# Reading an antibody interface with RimM, swap by swap

Our starting design is an antibody Fv that sits with both its heavy and light chains against the PRC barrel domain of ribosome maturation factor RimM from Photobacterium profundum.

Target: GEEFYWRELYGMSVVTTEGYDLGKVTDILETGSNDVLVVKANLKDAFGQKERLIPFLDEQVIKSIDRTAQRIEVDWDPGF

Starting design: VH: QVQLQESGPGLVKPSETLSLTCTVSGFSVTSSLLHWVRQAPGKGLEWLGVILGNYVSIYNTPFTSRLTISVDTSKNQFSLKLSSVTAADTAVYYCARDRQGVFDHWGQGTLVTVSS VL: EIVLTQSPDFQSVTPKEKVTITCRASQSVDDFLHWYQQKPDQSPKLLIKHASTLVSGIPSRFSGSGSGTDFTLTINSLEAEDAATYYCQQSDRGLYTFGQGTKLEIK

This is the structural model for those sequences.
Amino acid sequence: GEEFYWRELYGMSVVTTEGYDLGKVTDILETGSNDVLVVKANLKDAFGQKERLIPFLDEQVIKSIDRTAQRIEVDWDPGF
Amino acid sequence: QVQLQESGPGLVKPSETLSLTCTVSGFSVTSSLLHWVRQAPGKGLEWLGVILGNYVSIYNTPFTSRLTISVDTSKNQFSLKLSSVTAADTAVYYCARDRQGVFDHWGQGTLVTVSS
Amino acid sequence: EIVLTQSPDFQSVTPKEKVTITCRASQSVDDFLHWYQQKPDQSPKLLIKHASTLVSGIPSRFSGSGSGTDFTLTINSLEAEDAATYYCQQSDRGLYTFGQGTKLEIK
């Protein structure tokens, strides 16, 4: 099933639909509603970010998850 | 210029719901991490929770059953509701903007007293 | 929950002296540790972000150091206006906490 894929998401690259690499998943926050990906930014991030909190909202924010490529594609503003 | 300002009743009866609004200007609530922080008289700062734009809220563990943070995008405001209050909820309540993990702008704070 | 423990809780200090306040995290927060100053009846004011970066407009007598679990705020030559309560705050992984505060008073 689709439940408990959190272990599979750890370490995946998170990339925006416009191609910007937001970093890698290091944790997932369970909120009682939609969970939140904790994404550690790359060194020298172009937007000055060290960490991003990205809501796990299927279709709205999360556009695809590619287990083979270890990549999550998101519709997200890197400067958020 | 960035501004945040809290508003709401200063007196709330025990067991009722404490309700506050933060009006922001100079930035959009839909593209920001916006927090509530409180401080009981003579005590330290206590983080309550955050709302990520108009997407999702994350609450400090002791408050998960009583706290709701929400956004009104048309008014560029976000709000706090804390249910079932007691005297322990008497505090100055601050709204604050988060940039890169830090609170770079704060409201002036509003005292809410919980008393019969 | 990441607990931040500050030391000391309170210190009475003489102007022009060096003051050191520590903050210890119950687990590593990398450099996601920040320092605030709060004067009576005022909102907190950000001093240091990400352990050691001085915020624009803050006097250079303030500095921060540390990483992981042990952090220090230093005021190298205390001025009377520095009498305040100081808080550390961590922002690691989205669940924020504050230290209990350190109150500095002027002798």

Residues are numbered sequentially along each chain, not by an antibody scheme. All structures here are computed, and the effect of each swap is inferred from the modelled interface rather than measured.

The heavy chain supplies mostly nonpolar contacts. In CDR-H1, heavy L33 rests on target F80. In CDR-H2, heavy L52, V56 and I58 together cover target T31, V36, L53 and P55, while heavy Y55 lies across target P55, L57, Q60, V61 and W76.

The light chain meets a more charged surface. Light D30 and D31 form salt bridges with target K40 and K50, respectively, and light F32 and H50 also lean on that K50. In CDR-L3, light R93 pairs with target D27, light D92 sits near target E51, and light L95 touches target L29.

Each round starts from the best design so far, which we call the parent.

## Round 1: Heavy S31N

Does heavy S31N retain, exceed or fall short of the parent's binding?

Prediction: It retains it.

Heavy S31, in CDR-H1, only grazes target F80. The longer asparagine reaches target D77 with a hydrogen bond, while packing shifts elsewhere. A surface hydrogen bond competes with water, which may be why this one earns nothing overall. The parent stays.

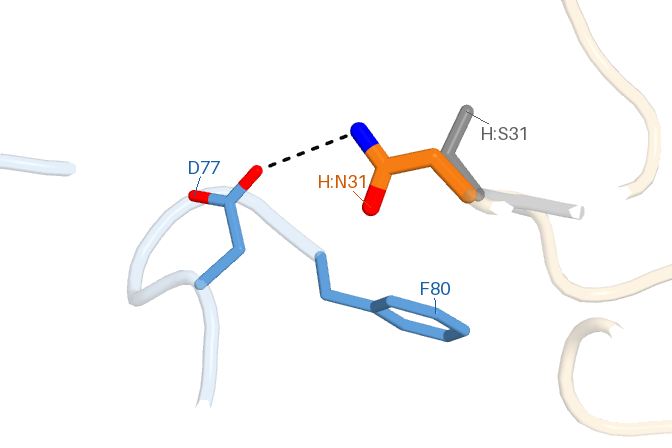
Heavy S31N beside target D77 and F80, with the old side chain in gray, the new one in orange and target residues in blue. Dashes in these pictures mark polar contacts in a single prediction; a bond that most other predictions lack is treated as absent in the text.

## Round 2: Heavy S31V

Does a nonpolar swap at the same spot, heavy S31V, hurt binding?

Prediction: Yes, it hurts.

Valine settles against target F80 more fully than serine does, and heavy L52 reaches that ring too. Meanwhile, heavy I58 leaves target V36 for target T31. That rearrangement might cost more than the added packing returns, but the contacts give no clear explanation. We keep the parent.

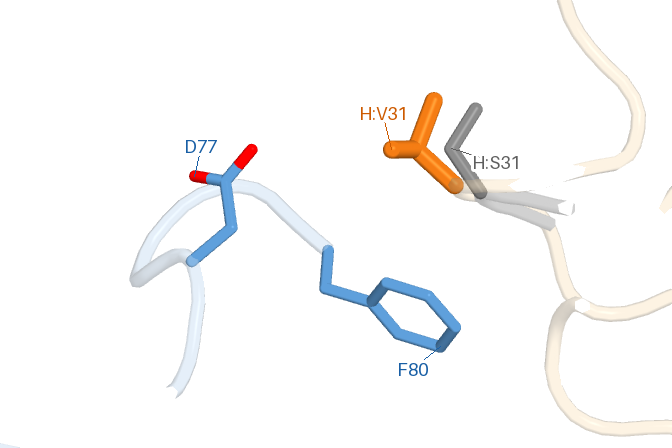
Heavy S31V with target D77 and F80.

## Round 3: Heavy S31N + heavy L33P + light D92F

Should we expect heavy S31N + heavy L33P + light D92F to strengthen or weaken binding?

Prediction: The combination strengthens it.

Heavy P33 keeps the leucine's contact with target F80, and heavy N31, like the serine, only brushes it. Heavy L52 gains packing against target V36 and F80, and heavy V56 against target N34. Light F92 hardly meets target E51, but it removes a negative charge from beside that glutamate.

Less repulsion and a closer heavy-chain fit are both plausible reasons, though we cannot credit any single swap. All three pass into the new parent.

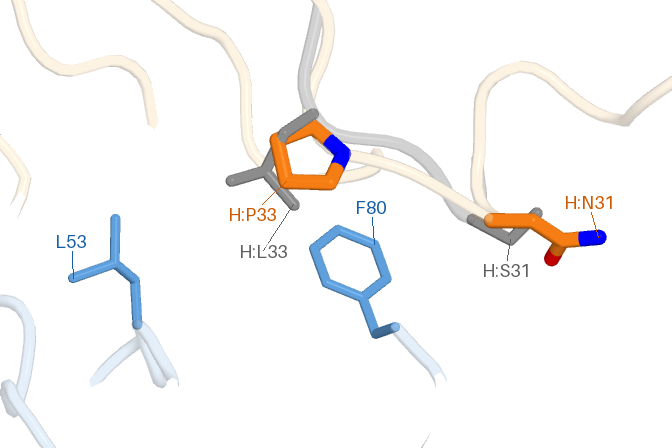
Heavy L33P + heavy S31N with target L53 and F80.

## Round 4: Light L95R

Does light L95R match, exceed or fall short of this new parent's binding?

Prediction: It exceeds it slightly.

In this parent, light L95 in CDR-L3 only skims target L29. Arginine instead forms a salt bridge with target D27, which light R93 also contacts. Trading a marginal nonpolar contact for a complementary charge probably accounts for the small gain. The swap is carried forward.

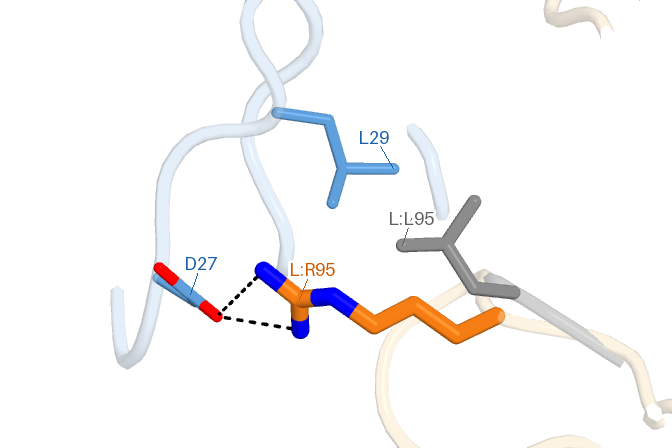
Light L95R with target D27 and L29.

## Round 5: Light F92K

Does light F92K harm binding?

Prediction: No, binding is essentially unchanged.

You might expect lysine to pair with target E51, yet it makes only the glancing contact that phenylalanine does. Elsewhere, heavy Q100 in CDR-H3 moves from target Q49 to target F47 and G48. Placing opposite charges near each other does not guarantee a salt bridge. The parent keeps light F92.

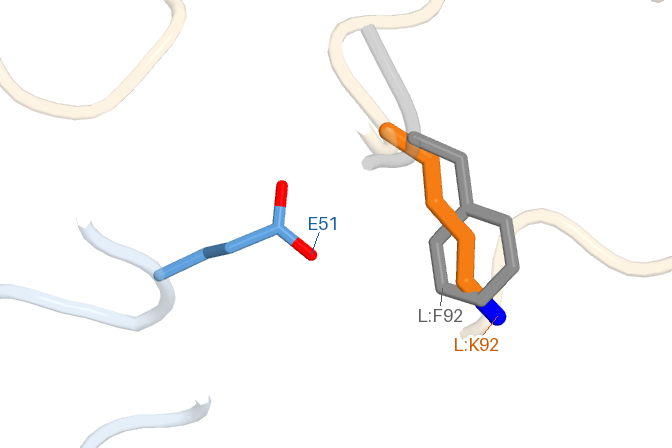
Light F92K with target E51.

## Round 6: Heavy S32I

Is heavy S32I expected to strengthen or weaken binding?

Prediction: Neither; binding stays about the same.

Serine and isoleucine both barely reach target F80 from this CDR-H1 position. Heavy N31 gains contact with that ring as heavy L52 loses it. The added nonpolar bulk seems to find little to cover, and the swap is set aside.

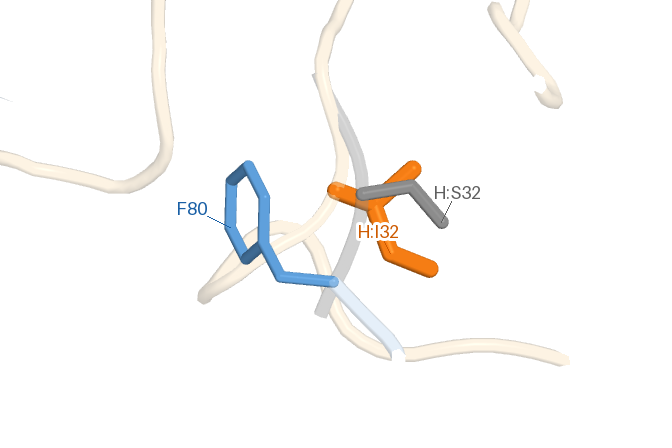
Heavy S32I with target F80.

## Round 7: Heavy P33Q + heavy V56G + light T53E

Does heavy P33Q + heavy V56G + light T53E retain, exceed or fall short of the parent's binding?

Prediction: It falls short.

Heavy P33 rests on target F80, whereas glutamine only grazes target F80 and L53. Heavy V56 lies against target N34 and P55, and glycine, having no side chain, makes no lasting contact. In CDR-L2, light E53 comes just within reach of target K50 without forming a salt bridge; the threonine has no steady partner.

Lost heavy-chain packing is the likely cost, despite some new contacts nearby, but the swaps are not tested separately. None is kept.

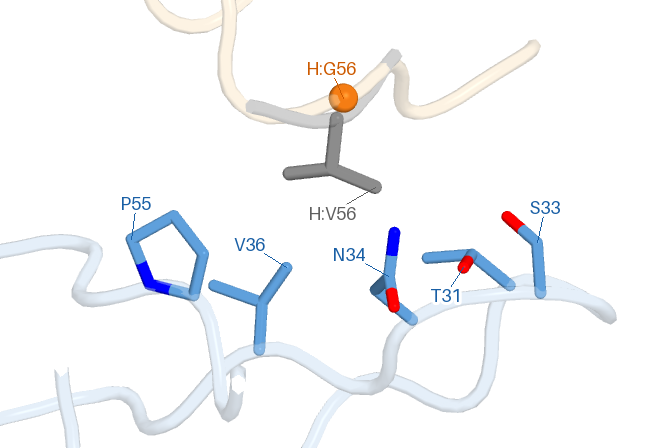
Heavy V56G with target T31, S33, N34, V36 and P55.

## Round 8: Heavy S32Y + light R93N + light R95L

Does heavy S32Y + light R93N + light R95L hurt binding?

Prediction: Yes, it hurts a great deal.

Light R93 stretches along target T26, D27 and V38. The shorter asparagine keeps the backbone hydrogen bond to target E51 and makes a hydrogen bond to target D27, but gives up that packing. Light R95L exchanges the salt bridge with target D27 for contact with target L29. Heavy Y32, like the serine, scarcely touches target F80.

Light position 95 alone makes only a slight difference in round 4, so its reversal is unlikely to be the whole story. Stripping both arginines from around an acidic residue is a plausible cause, although the tyrosine may contribute. The parent stands.

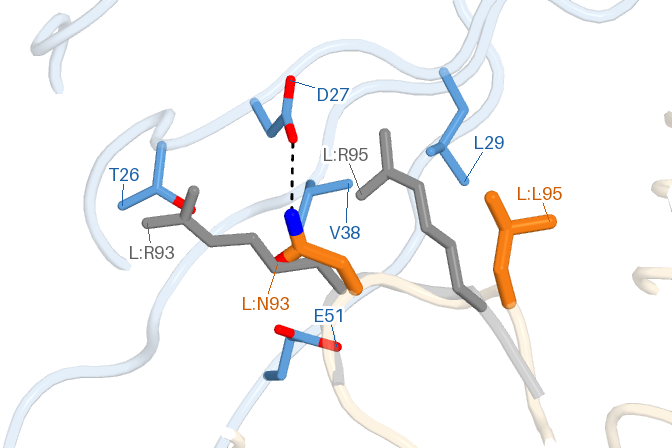
Light R93N + light R95L with target T26, D27, L29, V38 and E51.

## Round 9: Heavy V56G + heavy R99K + light F32Y

Should heavy V56G + heavy R99K + light F32Y strengthen or weaken binding?

Prediction: The combination weakens it greatly.

Heavy V56G again removes contact with target N34 and P55. In CDR-H3, heavy R99 donates a hydrogen bond to the backbone of target G79, which lysine merely approaches. Light Y32 lies against target K50 and E51 as the phenylalanine does, and heavy L52 loses target V36.

The visible losses lie on the heavy chain, but unchanged contacts do not prove the tyrosine harmless. We discard all three swaps.

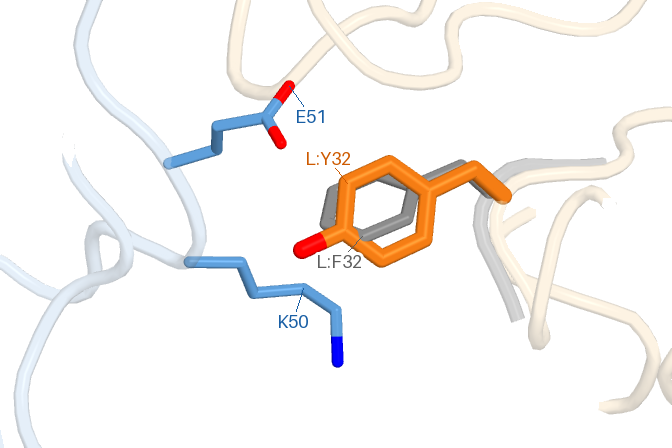
Light F32Y with target K50 and E51.

## Round 10: Light F92N

With light F92N, does binding match, exceed or fall short of the parent's?

Prediction: It falls short.

Both side chains only brush target E51. Heavy Q100 shifts its hydrogen bonds from target Q49 and K50 to the backbone of target F47 and G48, but a similar shift comes with no penalty in round 5. The contacts therefore leave this result unexplained. Perhaps the nonpolar bulk shared by phenylalanine and lysine supports the loop better than a short polar group. Light F92 stays.

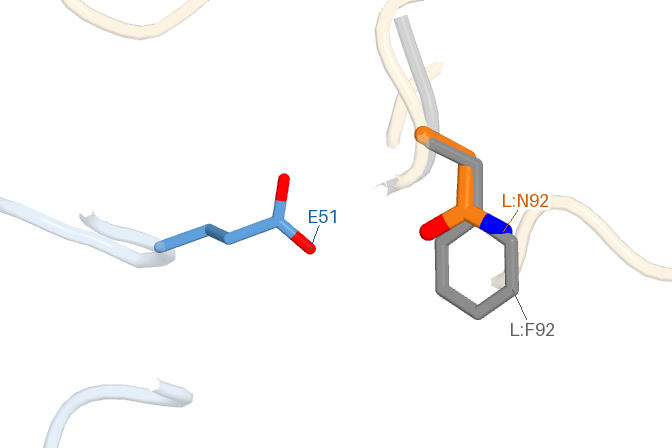
Light F92N with target E51.

## Round 11: Light H50L

Does light H50L cost the design any binding?

Prediction: No, binding is about the same.

In CDR-L2, leucine leans on target K50 just as histidine does, suggesting that this contact does not need the polar ring. Heavy Q100 loses its hydrogen bonds to target Q49 and K50 with no evident cost. The parent is unchanged.

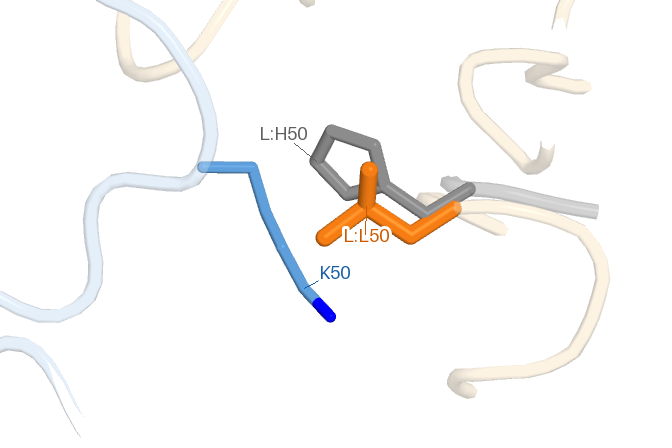
Light H50L with target K50.

## Round 12: Heavy L52Y + heavy Y55M + light F92Y

Is heavy L52Y + heavy Y55M + light F92Y expected to strengthen or weaken binding?

Prediction: It weakens binding severely.

In the parent, heavy L52 fits among target V36, L53, P55 and F80, and heavy Y55 spans target P55, L57, Q60, V61 and W76. Light F92 is peripheral. The variant cannot be placed reliably on the target, so we have no new contacts to read.

Tyrosine may crowd the leucine's space, and methionine may be a poor substitute for a broad ring, but both ideas are conjecture. The parent stays.

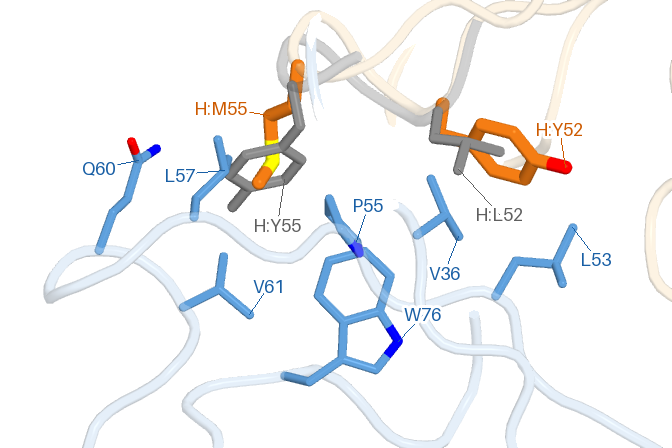
Heavy Y55M + heavy L52Y with target V36, L53, P55, L57, Q60, V61 and W76.

## Round 13: Light F32L

Does light F32L retain, exceed or fall short of the parent's binding?

Prediction: It exceeds it.

Leucine keeps this CDR-L1 position against target K50 and E51. Nearby, light D30 regains its salt bridge with target K40, present at the start but missing in the parent. Heavy Q100 moves from target Q49 and K50 to target F47 and G48.

Lysine and glutamate have hydrocarbon stems that suit a nonpolar neighbor. A smaller neighbor may cover them while letting the loop settle more favorably. This variant becomes the parent.

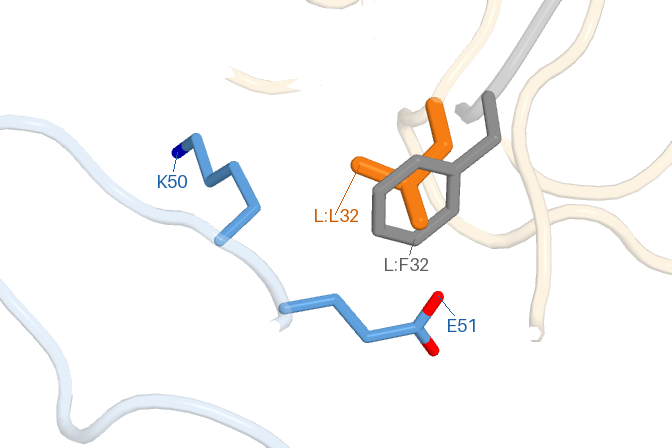
Light F32L with target K50 and E51.

## Round 14: Heavy T30F

Does heavy T30F hurt binding?

Prediction: No, it makes essentially no difference.

From this edge of CDR-H1, phenylalanine hardly reaches target F80, much like threonine. Heavy Y55 and V56 pick up contacts with target N34, without a net benefit. The ring probably lies too far out to bury much surface, and it is not kept.

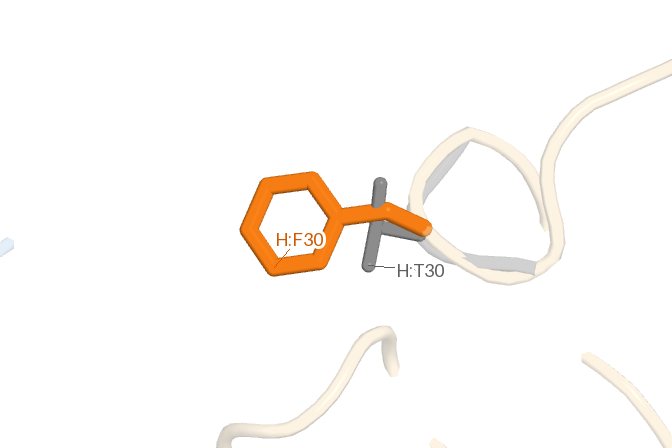
Heavy T30F, with no target residue close enough to be drawn.

## What does this target want from a binder?

The best design comes from round 13 and carries heavy S31N + heavy L33P + light F32L + light D92F + light L95R. Its predicted binding is far better than the starting design's, and its interface is modelled with confidence.

Final design: VH: QVQLQESGPGLVKPSETLSLTCTVSGFSVTNSPLHWVRQAPGKGLEWLGVILGNYVSIYNTPFTSRLTISVDTSKNQFSLKLSSVTAADTAVYYCARDRQGVFDHWGQGTLVTVSS VL: EIVLTQSPDFQSVTPKEKVTITCRASQSVDDLLHWYQQKPDQSPKLLIKHASTLVSGIPSRFSGSGSGTDFTLTINSLEAEDAATYYCQQSFRGRYTFGQGTKLEIK

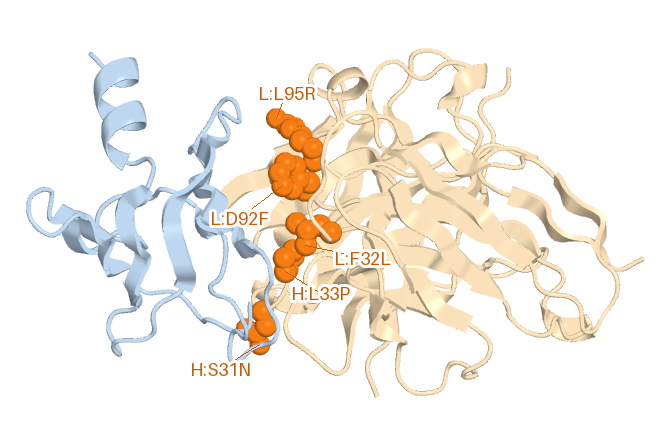
The whole final complex, with the target in pale blue, the binder in pale orange and side chains that differ from the start as orange spheres.

On the heavy chain, the predictions favor nonpolar cover for the surface around target V36, P55, W76 and F80. That means compact heavy P33, aliphatic heavy L52 and V56, and aromatic heavy Y55. Combinations that replace these residues fare worse, although none is tested alone. Heavy Q100 adds a hydrogen bond to the target backbone, but its partners vary.

On the light chain, they favor complementary charges: light D30 and D31 facing target K40 and K50, and light R93 lying along target D27. Light R95 adds a little, though its salt bridge is not among the final model's main contacts. Against target K50, leucine is preferred to phenylalanine at light 32, while histidine and leucine serve equally at light 50. At light 92, phenylalanine or lysine is preferred to asparagine.

The predictions give no reward for extra bulk at heavy 30 or 32, and they disfavor valine at heavy 31. They also argue against combinations that cut heavy V56 to glycine, replace heavy L52 and Y55 together, or remove the light-chain arginines beside target D27.